Engineering a Minibinder Against a Tetratricopeptide Repeat Protein

The site on this tetratricopeptide repeat protein poses a problem of mixed chemistry. Alanine, leucine and methionine offer nonpolar surface, while glutamate, aspartate and arginine place charges of both signs nearby. A binder must cover the nonpolar groups without stripping water from charges that it cannot pair.

Target sequence: MDVQGPQRPDDSPQDGPDDDPDGPDGAPEGGVYEWYTRGLSLLRSGSAAAAVQLLARAADAEPTSRSIREALARAQFGARRYSDAADSFRWIVEADPAEDYALFGLGLSLSRLGDFEGAVEYLALAAAMRPDNRDYANALRHARATLAARG

Starting binder sequence: MDVDEELLKDLDPDDAEILRIIIRRARRGISREEVEEFVRLILKDGGSFLTSSPGVADLVRRVLRNSRR

Backbone model:
């Protein structure tokens, strides 16, 4: 079953595990980079649950990497772990409150959890930052409509 | 924020709600001048947040990221 998750408009693999200064060799040692790249590959092929396993290991090894956290959040969402995905996206938003993709992912996760007031808040911010993004605008419209129908 | 309602009066309800969200989320607050600039930019082309120019989106990003000095 194809699970509709947040889509990055320009999903460049640049700035993966190396979006922060690394140690003396400049690259993550051991399995972190391998876990990250294989996790992204699994996610792209639709194996979200397997991707979560690898990406969670990568995140444990480098807990401050925003690139790894984002990949983990995407995999958690794809695996229908919406509470975990919301936590992961929220971590990114707290680090940079103008991260439109993380705002979008957080809003979608909250929608799946039934928190439509929270979803509207974060989706509105994402849509305002990228008014040309139809996925953001559509998600906002759906969340608003759902909230209005329930309220 | 009852004082901001006069500044928002010319926006349609959906845009006013988005701006209220931005005002609430601004880390270091948002000045009256910045609210007026949002309103001016949104209304300039008869648009909305969802049809606004790149200038509105850039201002949103700056307000959410930046602190005022």
């Amino acid at each position: 079953m194809d699970v509709q998750g947040p889509q990055r408009p320009d999903d460049s693999p640049q700035d993966g595990p190396d979006d922060d200064p690394d140690g003396p060799d400049g690259a993550p040692e051991g399995g972190v980079y391998e876990w990250y790249t294989r996790g992204l590959s699994l996610l792209r092929s639709g194996s979200a649950a397997a991707a979560v396993q690898l990406l969670a290991r990568a995140a444990d090894a480098e807990p401050t990497s925003r690139s790894i956290r984002e990949a983990l959040a995407r995999a958690q969402f794809g695996a229908r772990r919406y509470s975990d995905a919301a936590d992961s996206f929220r971590w990114i938003v707290e680090a940079d409150p103008a991260e439109d993709y993380a705002l979008f992912g957080l809003g979608l996760s909250l929608s799946r959890l039934g928190d439509f007031e929270g979803a509207v808040e974060y989706l509105a911010l994402a849509a305002a930052m990228r008014p040309d993004n139809r996925d953001y605008a559509n998600a906002l419209r759906h969340a608003r409509a759902t909230l209005a129908a329930r309220g | 924020m009852d004082v901001d309602e006069e500044l928002l009066k010319d926006l349609d309800p959906d845009d006013a709600e988005i701006l209220r969200i931005i005002i609430r989320r601004a880390r270091r607050g948002i000045s009256r001048e910045e609210v007026e600039e949002f309103v001016r930019l949104i209304l300039k082309d008869g648009g909305s947040f969802l049809t606004s120019s790149p200038g509105v989106a850039d201002l949103v990003r700056r307000v959410l990221r930046n602190s005022r000095r």

The structures described here, like every effect on binding, come from computation rather than experiment.

The binder has 69 residues, and every residue mentioned with a higher number belongs to the target. In the starting design, helix 2 sets I21 against target E121 and L125, pairs R24 and R25 with E121, and meets R144 through D14. Loop residues F49 and L50 rest on target A128 and A127, respectively. Helix 4 gathers A57, V60 and R61 around target M129 and pairs R65 with D96. Each step edits the current lead, initially this design, and is judged against it.

1. For binding to the target, I22A with L50F is predicted to be very harmful. In the current lead, I22 of helix 2 grazes target L125, and loop residue L50 lies against A127. The variant cannot be placed reliably on the target, so its contacts offer no explanation. Neither edit is kept.

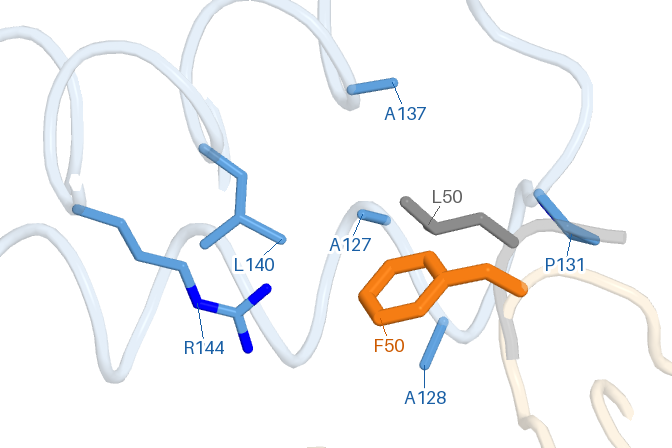
L50F near target A127, A128, P131 and A137, with the old side chain gray, the new one orange and target residues blue. These views use one predicted model apiece and draw its polar contacts as dashes; the discussion ignores those that don't recur across predictions.

2. In this binder, R27W with F49E reduces predicted binding. Loop position 27 makes no lasting contact in either form, while glutamate at 49 gives up the ring's contact with target A128, plausibly uncovering nonpolar surface. Elsewhere, binder R68 reaches P97, but D14 loses its backbone hydrogen bond to R144. The current lead stands.

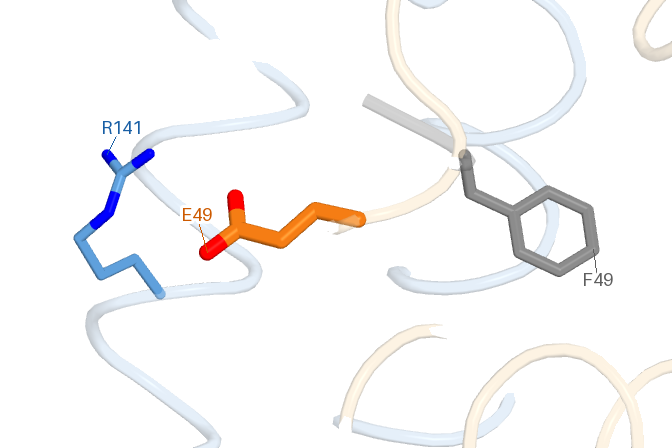
F49E and target R141, with the old binder superimposed on the new pose.

3. In the presence of I22K and R61L, modelled binding appears greatly diminished. Lysine puts a charge where I22 skirted the nonpolar target L125. In helix 4, leucine replaces an arginine that lay against A98 and M129 and hydrogen-bonded to the M129 backbone. Either could be costly, but no dependable complex emerges, and both are discarded.

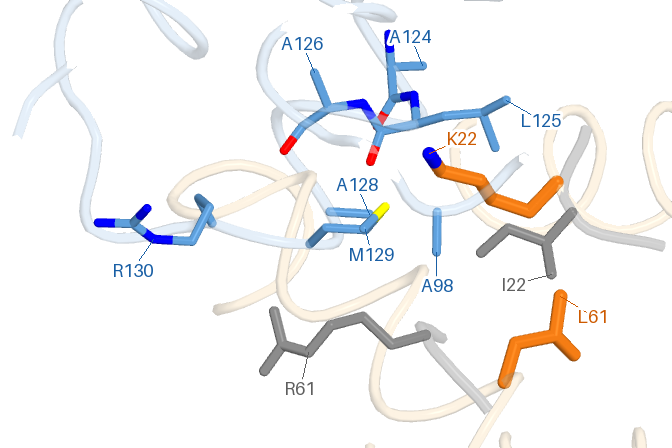
R61L and I22K near target A98, L125 and M129, with the variant superimposed on the earlier pose.

4. For binding to the target, the loop pair F49I and L50V is computed to be harmful. I49 still meets target A128, but the shorter V50 only brushes A127, P131 and A137, where leucine sat firmly on A127. Keeping the loop hydrophobic seems insufficient, and the pair is dropped.

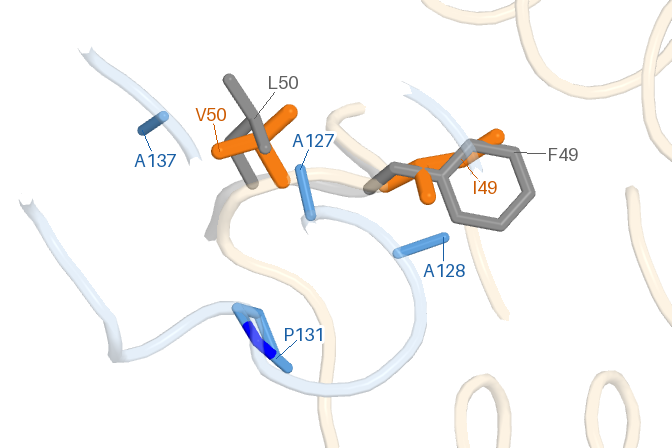
L50V and F49I beside target A127, A128, P131 and A137.

5. In this binder, I18L with A57M sharply reduces predicted binding. I18 of helix 2 lightly contacts target A124, A128 and R144, while A57 of helix 4 sits against M129. Methionine may crowd a space suited to alanine, although the variant's placement is too uncertain to show it. The current lead is retained.

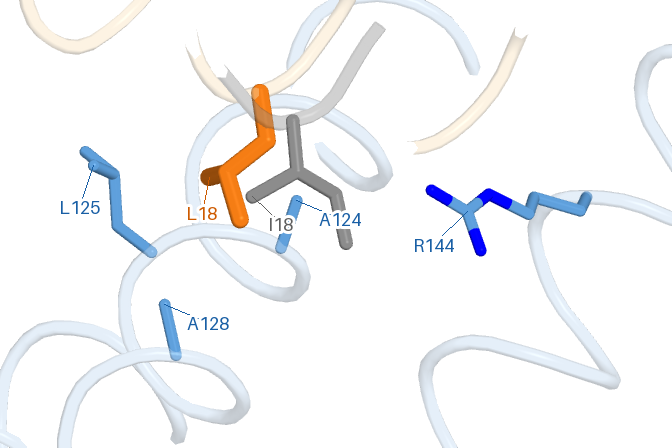
I18L among target A124, L125, A128 and R144.

6. With R24M and L50F present, computed binding appears diminished. Methionine removes a salt bridge from helix 2 to target E121, and neighboring R25 loses its packing against Y122. F50 spreads across A127, P131 and A137, apparently without compensating, so the edits are dropped. Because L50F allows a defined complex here, I22A becomes the likelier source of trouble in step 1.

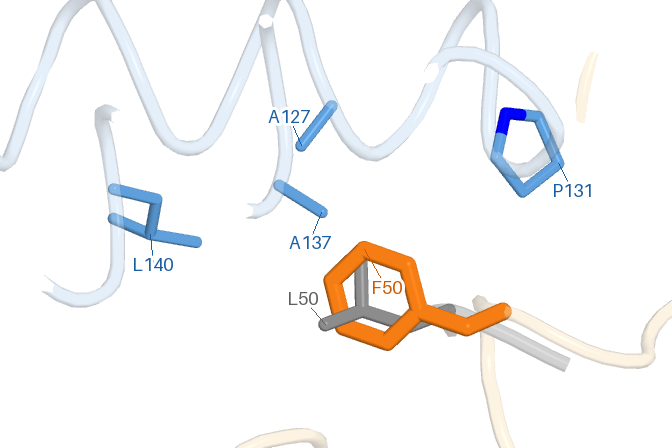
L50F beside target A127, P131, A137 and L140.

7. For binding to the target, I21A with A57L is predicted to be severely harmful. One edit trims the helix 2 side chain that covered target E121 and L125, and the other adds bulk opposite M129. A gap and a clash are both plausible, but there is no trustworthy arrangement to inspect. Neither edit goes forward.

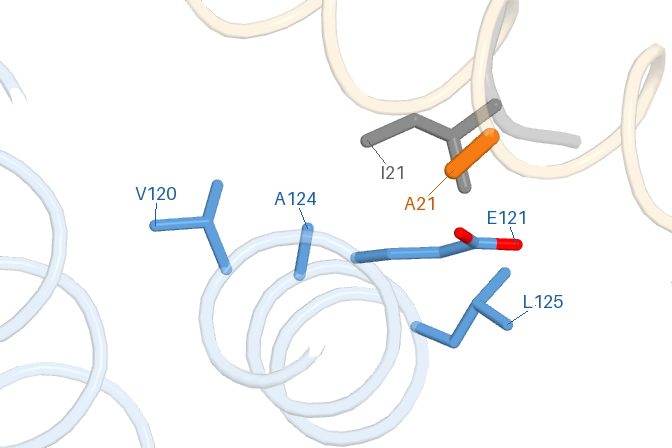
I21A facing target V120, E121, A124 and L125.

8. In helix 4 of this binder, L64V with R65D lowers predicted binding. V64 engages target P97, A98 and M129 more closely than leucine did, but D65 replaces a salt bridge to D96 with a like charge. Repulsion is a reasonable explanation, though the R25 hydrogen bond to Y122 and the R61 contact with A98 also disappear. The current lead is unchanged.

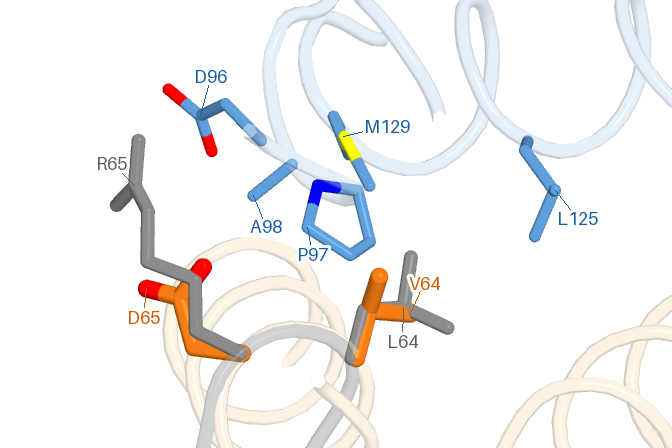
L64V and R65D near target D96, P97, A98 and M129.

9. In the presence of L50E and R61K, modelled binding appears enhanced. K61 preserves the contacts with target A98 and M129 but lacks the hydrogen bond to the M129 backbone. E50 leaves A127 and only skims P131. These contacts do not explain the gain, and neither edit can be credited alone. The variant becomes the current lead.

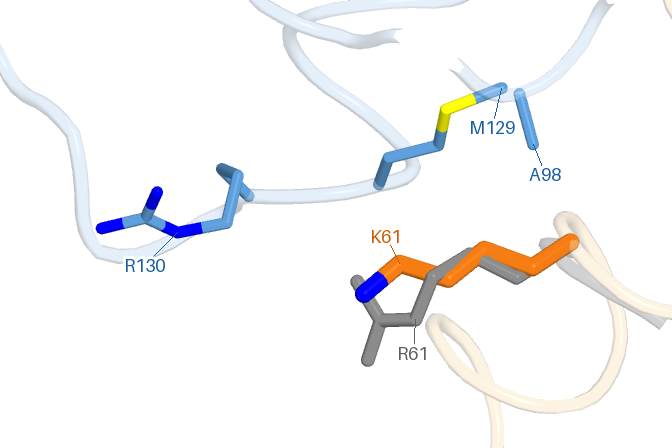
R61K beside target A98, M129 and R130.

10. For binding to the target, I22P with R68T is expected to be very harmful. The replaced residues make only glancing contacts, I22 with target L125 and A128 and loop residue R68 with E94. Proline lacks a backbone amide hydrogen and may disturb helix 2. However, the variants with alanine or lysine here also lack a reliable placement, suggesting that losing isoleucine itself matters. The pair is rejected.

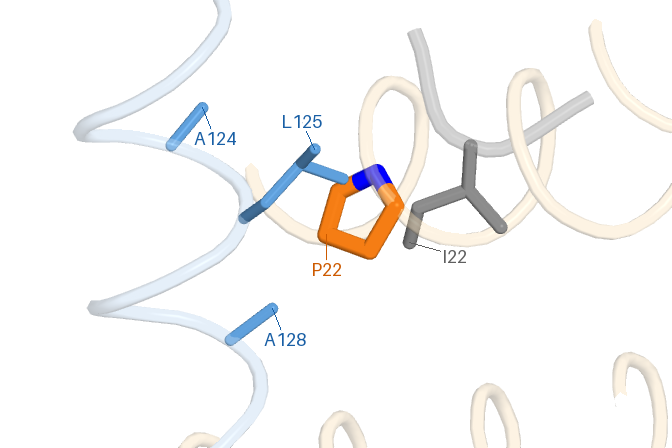
I22P near target A124, L125 and A128, with the variant superimposed on the earlier pose.

11. In helix 2 of this binder, I18T with R25H boosts predicted binding. Where isoleucine made loose contact, T18 fits against target A124 and hydrogen-bonds to R144. Its methyl and hydroxyl groups seem suited to this boundary between nonpolar and charged surface. H25 stays against Y122 and L125, exchanging arginine's E121 salt bridge and Y122 hydrogen bond for a hydrogen bond to E121. Both edits enter the current lead, their separate contributions unresolved.

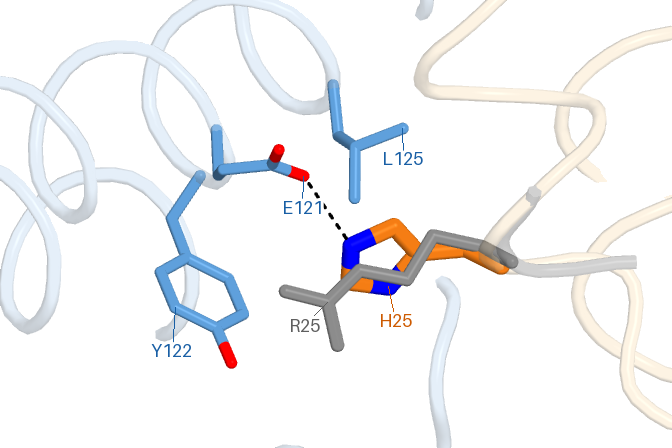
R25H facing target E121, Y122 and L125.

12. In the presence of D2S and A57S, computed binding appears essentially unaffected. Loop position 2 has no stable target partner before or after. S57 maintains contact with target M129 and adds a hydrogen bond to its backbone. Meanwhile, binder I22 settles onto L125 and L64 loosens from M129, so gains and losses may cancel. The current lead stays.

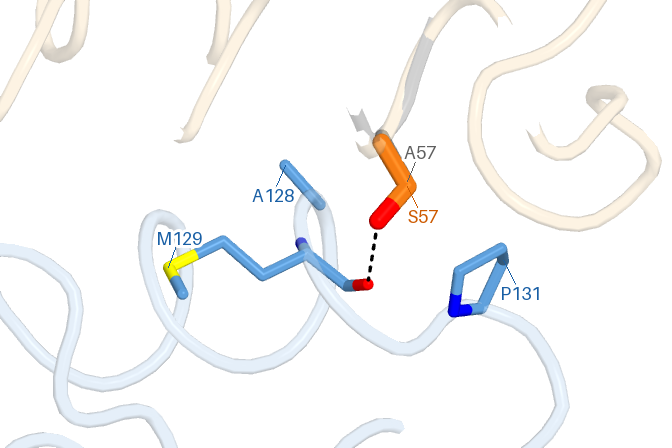
A57S beside target A128, M129 and P131.

13. For binding to the target, G29A with V56F is predicted to be harmful. F56 gives helix 4 a new contact with target A128, binder R27 gains one with P97, and position 29 remains unengaged. The added contacts do not account for the decline. Removing glycine might strain the loop, but that is conjecture. Both edits are set aside.

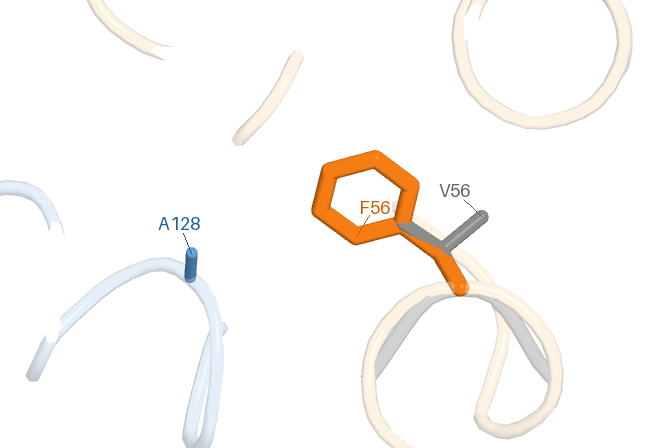
V56F beside target A128.

14. In this binder, R27K with A57S does not appreciably alter predicted binding. K27 loses the loop's faint contacts with target E94 and P97, and S57 again hydrogen-bonds to the M129 backbone. Together with step 12, this suggests that serine fits but brings little advantage, perhaps because its hydroxyl must give up water. Neither edit is adopted.

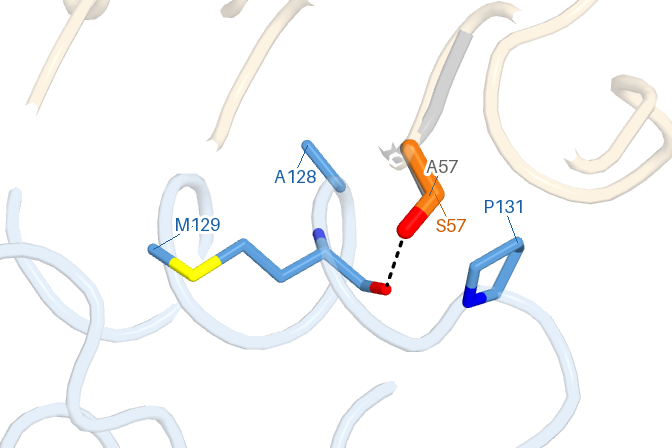
A57S with target A128, M129 and P131.

15. With D14A and A57R present, modelled binding appears diminished. In helix 2, A14 keeps the backbone hydrogen bond to target R144 but loses the packing and salt bridge that aspartate provides in the current lead. The long R57 lies against P131 instead of M129. Either loss could explain the result, and the pair is dropped.

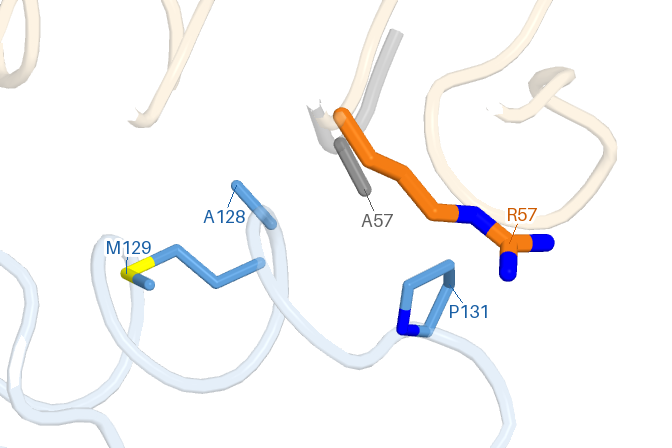
A57R near target A128, M129 and P131.

16. For binding to the target, R24N with F49G is computed to be highly harmful. The short, neutral N24 loses the salt bridge to target E121, and G49 has no side chain to cover A128. Losing both an ionic and a nonpolar contact probably underlies the large decline, in keeping with steps 2 and 6. The current lead holds.

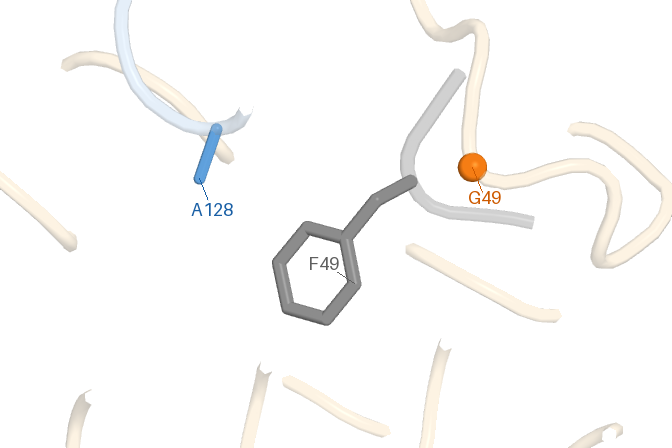
F49G beside target A128.

17. In this binder, K61R with L64M leaves predicted binding about the same. R61 keeps helix 4 against target A98 and M129 and recovers the hydrogen bond to the M129 backbone. M64 covers P97, L125 and M129, as leucine does in the current lead. The edits are not adopted, but their neutrality hints that L50E mattered more than R61K in step 9.

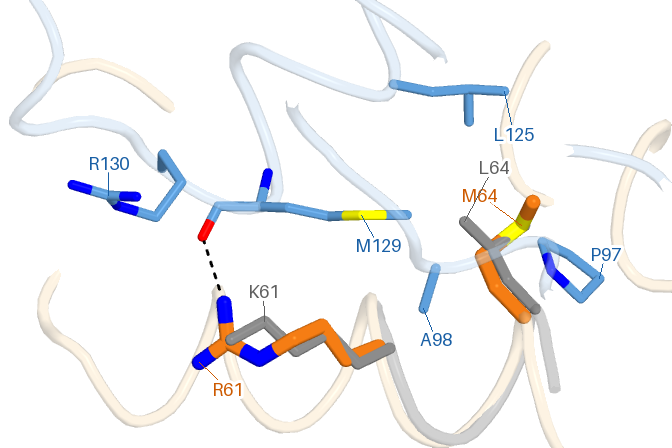
L64M and K61R among target P97, A98, L125 and M129.

18. In the presence of H25R and E50D, computed binding appears diminished. R25 regains its salt bridge to target E121 and hydrogen bond to Y122. In the current lead, however, loop residue E50 now forms a salt bridge with R141, whereas D50, shorter by a methylene group, merely grazes P131. Insufficient reach is a plausible cause, though losing histidine may contribute. Neither edit is kept.

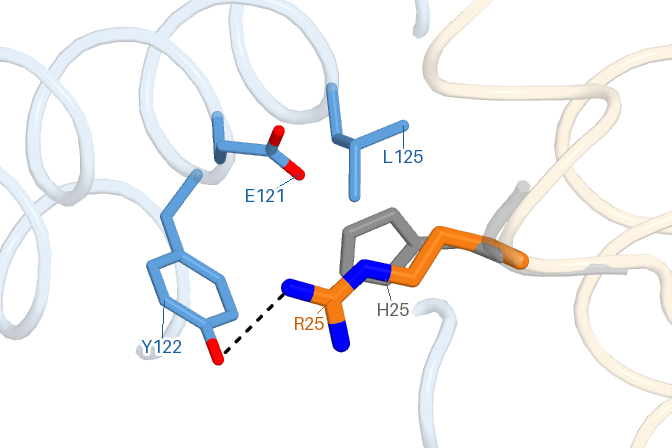
H25R facing target E121, Y122 and L125.

The best design is the lead from step 11. It carries I18T, R25H, L50E and R61K, has a confidently modelled interface, and is predicted to bind far better than the starting binder.

Final binder sequence: MDVDEELLKDLDPDDAETLRIIIRHARRGISREEVEEFVRLILKDGGSFETSSPGVADLVKRVLRNSRR

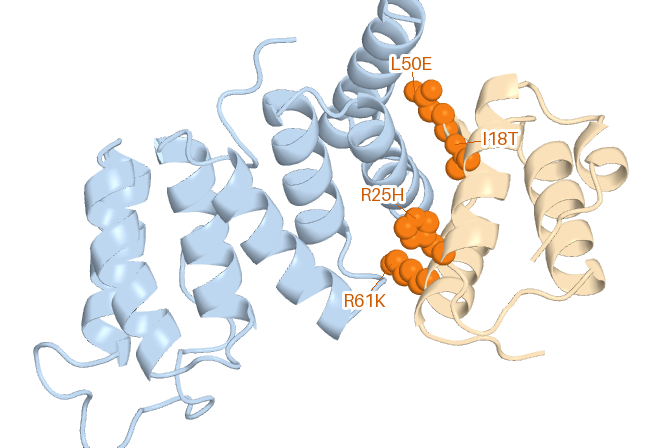
The final complex, with the target pale blue, the binder pale orange and side chains that differ from the start as orange spheres.

The predictions favor a close-fitting nonpolar center. Binder I21 covers target V120 and L125, F49 covers A128, and A57, V60 and L64 surround M129, joined by lysine or arginine at 61. Position 57 appears to need a small side chain, alanine or serine, while 64 accepts leucine or methionine. I22 seems worth preserving despite its slight contacts.

Around this center, the models favor complementary charges with enough reach: binder D14 and E17 for target R144, E50 for R141, R24 for E121 and R65 for D96. T18 and H25, favored as a pair, each combine packing with a hydrogen bond. Because the edits came in pairs, individual preferences remain inferences, but the predictions argue against bulk at 57, replacing I21, I22 or F49, shortening E50, and removing or reversing the charges at 14, 24 and 65.